Biochemist: The target is an archaeal divalent cation tolerance protein: MYTVVFITAPDRENGKKIARHLLEKRLASCVNMTPTSSTYWWEGKIEEAEEVLLIVKTTSDKVNDLVKEVKTIHPYQVPEIIALPVVAGYAEYLRWVERETHA

The starting design is an 82-residue minibinder: SSEAYRRLLTDAVIAAFNAEDEEVYNRSLGEVKELVRELARVRDKEGVRSARLMIRRLYQADGREEYREVLDVVEEALRELQ

Structure prediction before any mutation:
Amino acid sequence: MYTVVFITAPDRENGKKIARHLLEKRLASCVNMTPTSSTYWWEGKIEEAEEVLLIVKTTSDKVNDLVKEVKTIHPYQVPEIIALPVVAGYAEYLRWVERETHA
Amino acid sequence: SSEAYRRLLTDAVIAAFNAEDEEVYNRSLGEVKELVRELARVRDKEGVRSARLMIRRLYQADGREEYREVLDVVEEALRELQ
């Protein structure tokens, strides 16, 4: 089973650190990073912040270890880490994801 | 460089919320305050905004008053960068 994991980080430097760590540990095959604007509740008010969104490609069997590893280097005490199932995809790309996460 | 200050800031934030004794906790937060001031001195506004978000997330997760004190330093730094 293939999985996409969304992780937010407070800036590009933290996003790059997390992405590199996941690849080095073979917990992901690829991580895309994109700037994002977040709107959130803070002390009863709606606030905005600029963050980055990591789009992580991996396999479902890696997700628990991925969460553990991200928590060790993430500057948020309770980080956003959300896993979504890949219901379909290009088979050769998905095989590549499997290979890189099980090398 | 500004990149080095940002990296040290992240390490200090992680050390603070993982601290198991008060000395490490207080030292780590002292480092966060100093690094926020350094980022402001070098005019790294985005680094200071990132610090604000990190500390707000800590305060939301664990409402320790010392995090509020760090936020005061961050807000002052942001006002100076206006």

Where do they meet?

Structural biologist: Every structure and outcome here is a computed prediction, with no assay behind it. Binder helix 1 lies against target N14, K17 and the stretch from I73 to Q77. Helix 3 spans target P10, the P75–Q77 loop and strand residues including Y40, W42 and E47. Helix 4 reaches target W42 and E43.

Biochemist: What happens with F17V and K45V in the binder?

Structural biologist: F17, in helix 1, rests on target P75, Y76 and Q77, while K45, in helix 3, has no stable contact. Predicted affinity falls. V17 only grazes target P75 and Q77, and V45 stays uninvolved. Losing the ring's coverage probably outweighs a new hydrogen bond from binder N18 to the target's T72 backbone.

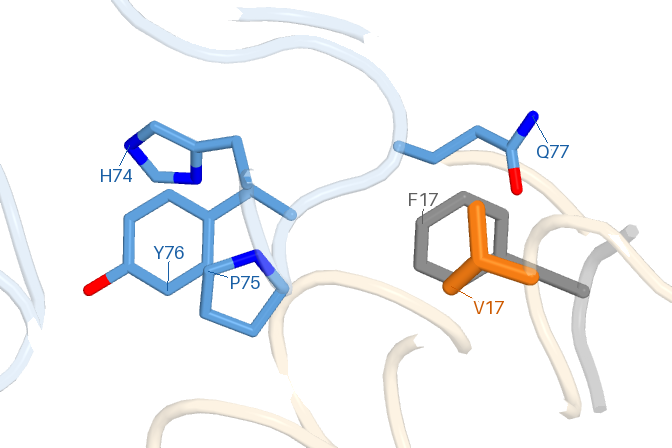
F17V is shown with the old side chain gray, the new one orange and target H74, P75, Y76 and Q77 blue. Throughout, dashed lines are the polar contacts of just the one model drawn; the discussion ignores those that don't recur across predictions.

Biochemist: And R56A with Y59R?

Structural biologist: Both helix 3 residues touch target W42, and R56 also hydrogen-bonds to target Y40 and forms a salt bridge with E47. Predicted binding is far weaker. A56 retains only W42, R59 turns to target Q77, and binder Q60 loses its bond to the target's W41 backbone. Disrupting this strand-facing network is the likely cost.

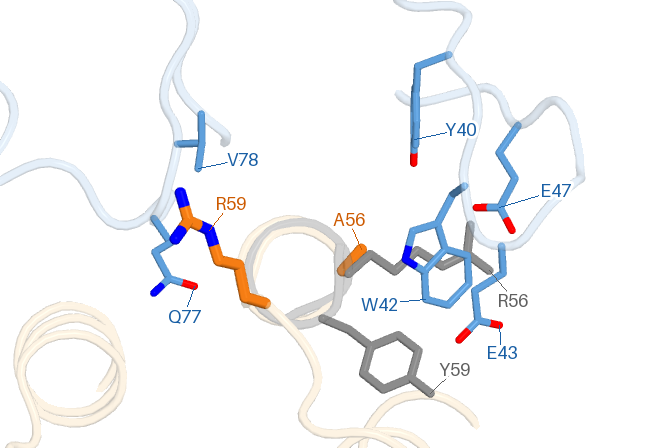
R56A and Y59R are shown with target Y40, W42, E47 and Q77.

Biochemist: What about E3H and F17H?

Structural biologist: E3, in helix 1, sits near the like-charged target E13, and F17 covers the target's P75–Q77 loop. Predicted affinity is about unchanged, so the starting design remains the current lead. H3 brushes E13, while H17 lies against target Y76 and Q77 and hydrogen-bonds to the H74 and P75 backbone. Another flat ring may be an adequate replacement.

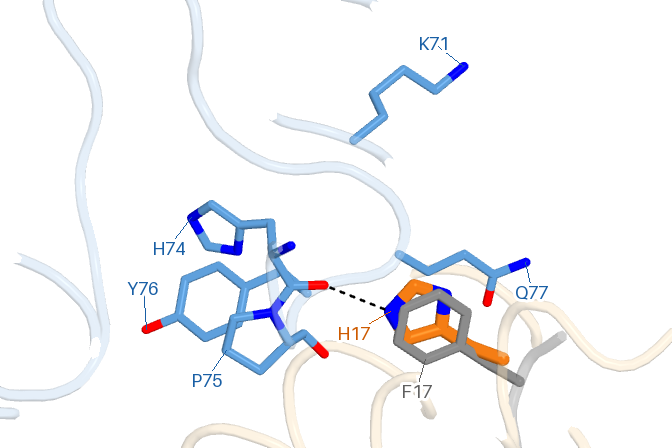
F17H is shown beside target H74, P75, Y76 and Q77.

Biochemist: How does the mutant with R6L and L53I fare?

Structural biologist: R6, in helix 1, skims target E13, and L53, in helix 3, nestles among target P10, Y40, A49, E51 and Y76. Predicted affinity rises, making this the current lead. L6 settles against target D11 and E13, while I53 keeps P10, Y40 and A49. Added helix 1 packing or a better isoleucine fit could be responsible, but neither substitution appears alone.

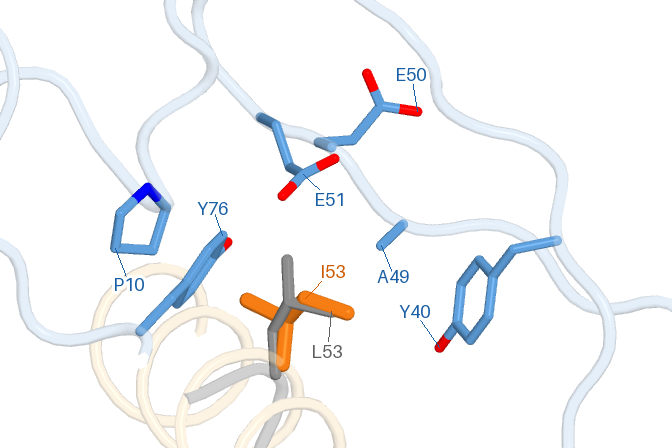
L53I is shown among target P10, Y40, A49, E51 and Y76.

Biochemist: What do R56M and R68K do?

Structural biologist: R56 engages target Y40, W42 and E47, and R68, in helix 4, pairs with target E43. Predicted binding is weaker. M56 touches the same residues without the Y40 hydrogen bond or the salt bridge, and K68 finds no lasting partner. The lost polar interactions may explain it, although binder R52 picks up target E47.

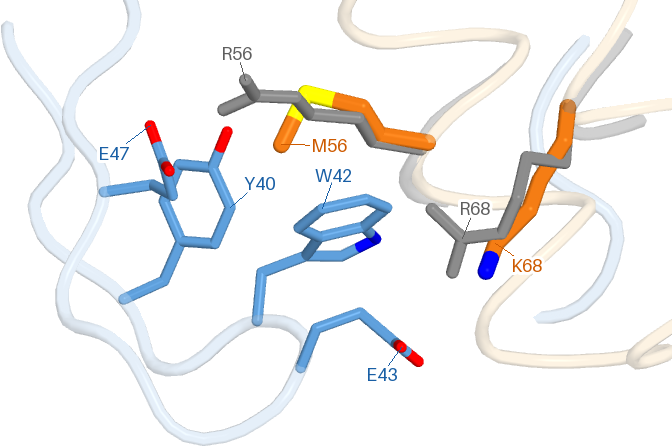
R56M and R68K are shown with target Y40, W42, E43 and E47.

Biochemist: And D11Q with I14F, in helix 1?

Structural biologist: Binder D11 lightly touches target K17, and I14 sits against target I73, H74 and P75. Predicted affinity falls sharply. Q11 makes no persistent contact, and F14 lies on target T72 and I73, leaving H74 and P75. The ring may be too bulky for isoleucine's place, though D11Q could contribute.

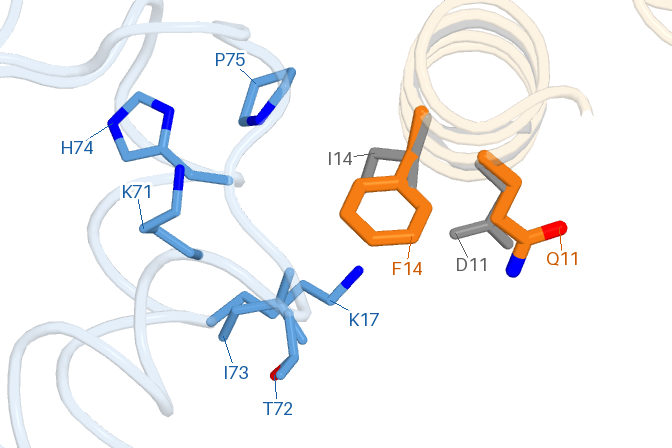
I14F and D11Q are shown with target K17, T72, I73, H74 and P75.

Biochemist: What comes of E3A with F17V?

Structural biologist: E3 presses against target E13 despite their shared charge, and F17 spans target P75 to Q77. Predicted binding is much weaker. A3 loses contact, and V17 scarcely reaches the loop. Valine again seems too small, and removing the charge repulsion does not compensate.

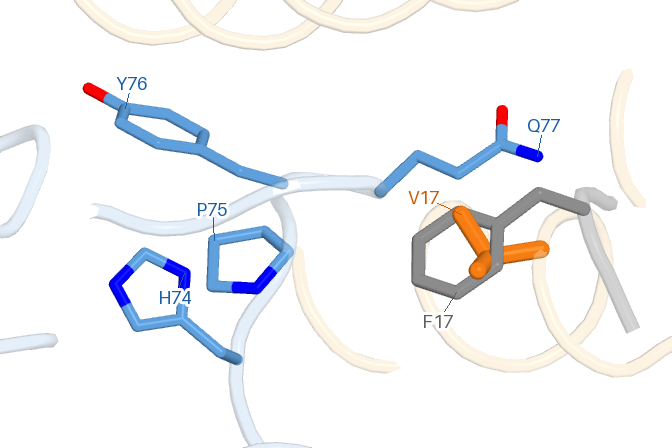
F17V is shown beside target H74, P75, Y76 and Q77.

Biochemist: How about T10Q and F17Q?

Structural biologist: T10, in helix 1, hydrogen-bonds to target N14 and touches P75, in the loop that F17 covers. Predicted affinity falls steeply. No reliable bound arrangement emerges, so there are no new contacts to explain the result or apportion blame.

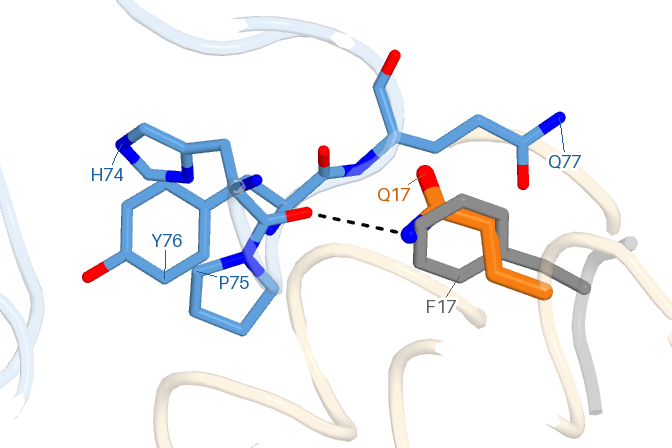
F17Q is shown with target H74, P75, Y76 and Q77.

Biochemist: And A61I with R68N?

Structural biologist: A61, in helix 3, lies against target Q77, and R68 pairs with target E43. This mutant's predicted binding is far weaker. Its placement is uncertain too, so crowding at Q77 and loss of the salt bridge are only guesses.

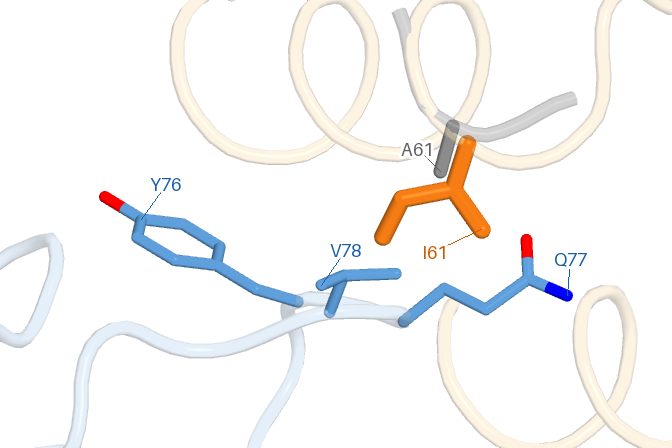
A61I is laid onto the earlier design's pose beside target Y76, Q77 and V78.

Biochemist: What happens with R7E and I53N?

Structural biologist: R7, in helix 1, grazes target E13, and I53 contacts target P10, Y40 and A49. Predicted affinity holds roughly steady, and neither substitution is kept. E7 has no stable partner, while N53 hydrogen-bonds to the target backbone at P10 and E50 and touches Y76. Those bonds may offset lost hydrophobic packing.

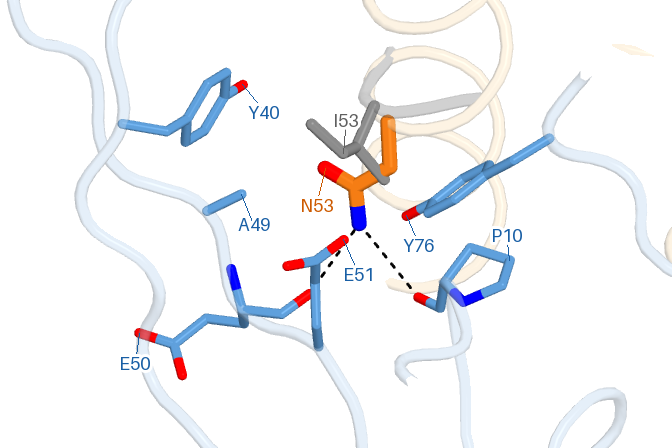
I53N is shown among target P10, Y40, A49, E50 and Y76.

Biochemist: What about V13I and M54I?

Structural biologist: V13, in helix 1, and M54, in helix 3, both meet target P75, and M54 also reaches target P10. Predicted affinity falls. I13 makes only faint contact with P75, whereas I54 keeps both prolines and adds target Y76. A poorer fit around P75 is plausible, but the contacts don't settle it.

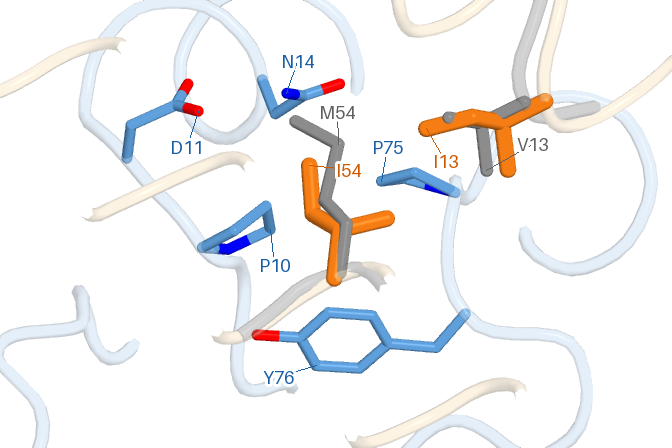
M54I and V13I are shown with target P10, P75 and Y76.

Biochemist: And L58N with V70A?

Structural biologist: L58, in helix 3, leans on target Q77, and V70, in helix 4, has no regular target contact. Predicted binding is stronger, and this mutant becomes the current lead. N58 hydrogen-bonds to the target's P75 and Q77 backbone and to the Q77 side chain, and binder D62 also gains a bond to Q77. A70 stays off the interface. Satisfying the loop's polar groups is a likely reason, though V70A may act indirectly.

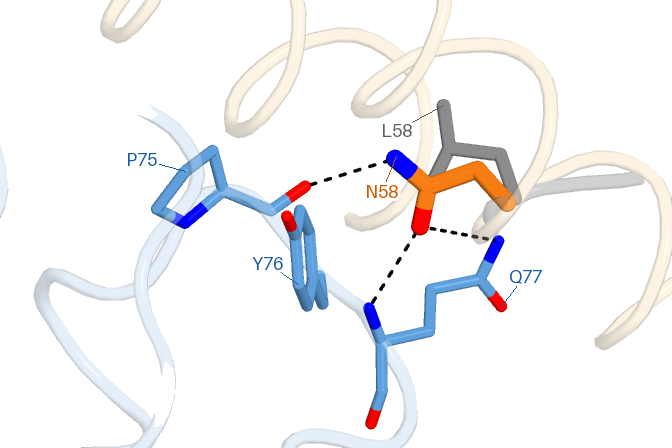
L58N is shown beside target P75, Y76 and Q77.

Biochemist: What do R56A and D62G do?

Structural biologist: R56 holds target Y40, W42 and E47, and D62, also in helix 3, bonds to target Q77. There is a large fall in predicted affinity. A56 merely brushes W42, G62 loses contact, and binder N58 loses its bond to the Q77 side chain. Both patches probably suffer, and glycine may also loosen the helix.

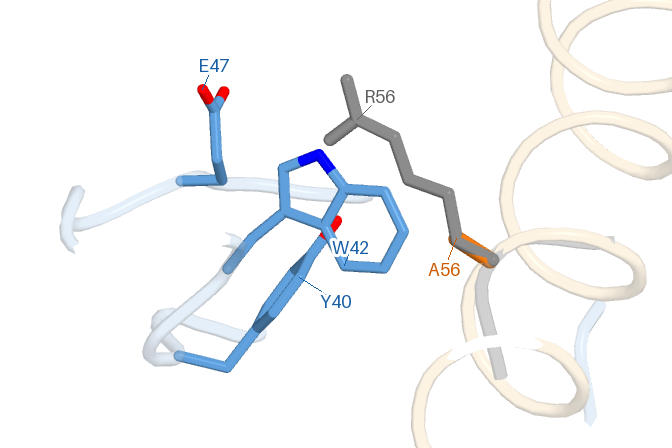
R56A is shown with target Y40, W42 and E47.

Biochemist: How about E3R and V13M?

Structural biologist: E3 abuts target E13, and V13 rests on target P75. Predicted binding is essentially the same, so the current lead stays. R3 still touches E13 but approaches the positive target K16, and M13 only skims P75. One repulsion may simply replace another. Binder M54 gains target Y76, perhaps offsetting contacts lost by binder I14 and N58.

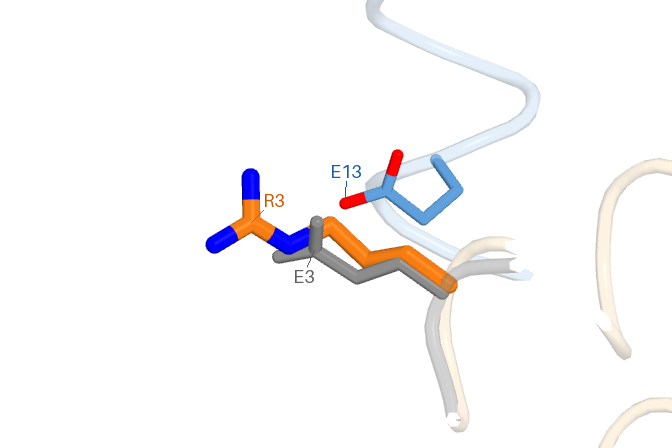
E3R is shown beside target E13.

Biochemist: And S50D with R56K?

Structural biologist: S50, in helix 3, hydrogen-bonds to target D11, and R56 bridges target Y40, W42 and E47. Predicted affinity falls a long way. K56 preserves arginine's kinds of contact, whereas D50 puts a negative charge beside target D11 and loses the hydrogen bond. That repulsion is the likelier cause, although lysine cannot be cleared.

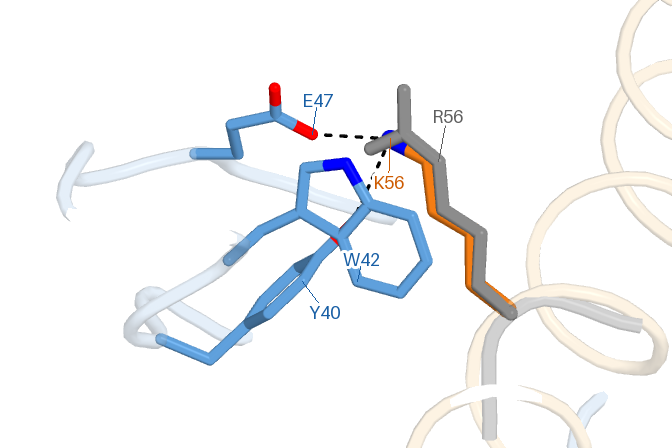
R56K is shown with target Y40, W42 and E47.

Biochemist: What comes of F17V with I53L?

Structural biologist: F17 covers target P75, Y76 and Q77, and I53 meets target P10, Y40 and A49. Predicted binding is weaker. L53 regains target E51 and Y76, but V17 keeps only Q77, and binder I14 loses target H74. Every mutant containing F17V loses predicted affinity, which points to the missing ring.

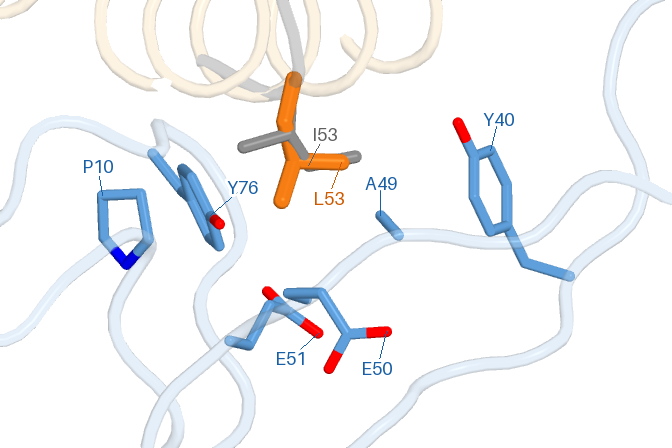
I53L is shown among target P10, Y40, A49, E51 and Y76.

Biochemist: What about I55M and R68I?

Structural biologist: I55, in helix 3, has no consistent target contact, and R68 forms the salt bridge to target E43. Predicted affinity rises, and both substitutions are kept. I68 lies against target W42, binder R56 adds packing on target Y40, and M55 stays off the interface. Hydrophobic cover for the tryptophan may be worth more than the salt bridge, though M55 could help from within the binder.

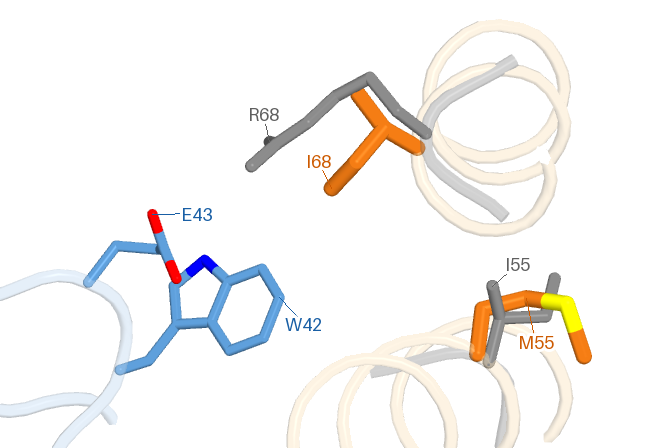
R68I and I55M are shown with target W42 and E43.

Biochemist: Which design comes out best overall?

Structural biologist: That mutant, which carries R6L, L53I, I55M, L58N, R68I and V70A. Its modelled interface is confident, and its predicted binding is far stronger than the starting design's. Its sequence is: SSEAYLRLLTDAVIAAFNAEDEEVYNRSLGEVKELVRELARVRDKEGVRSARIMMRRNYQADGREEYIEALDVVEEALRELQ

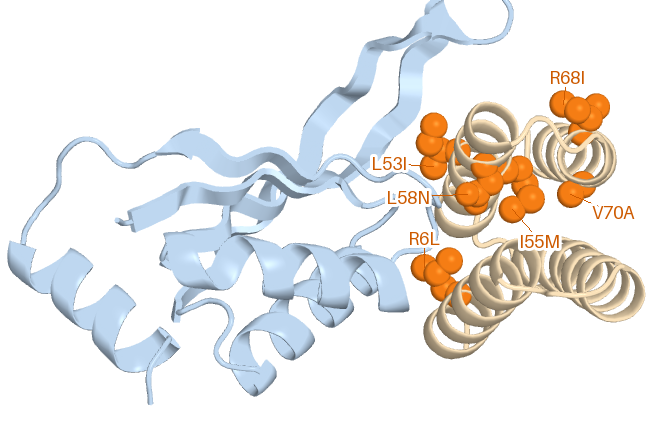
The final complex is shown with the target pale blue, the binder pale orange and the side chains that differ from the start as orange spheres.

Biochemist: So what does this target want from a binder?

Structural biologist: Because the substitutions come in pairs, individual preferences are inferences. Along the target's I73–Q77 stretch, the predictions favor a ring at binder position 17, either phenylalanine or apparently histidine, with close packing from T10, V13, I14 and M54. They also favor hydrogen-bonding side chains at 58 and 62, beside a small A61.

At target Y40, W42 and E47, they favor arginine at binder position 56, supported by Y59, Q60 and hydrophobic I68 and L71 around the tryptophan. Near target P10 and D11, the binder does well with L6, a neutral hydrogen-bond donor at 50, and isoleucine or asparagine at 53.

The predictions argue against valine or glutamine at binder position 17, alanine or methionine at 56, and an acid facing target D11. More tentatively, they argue against extra bulk at 10, 14 or 61.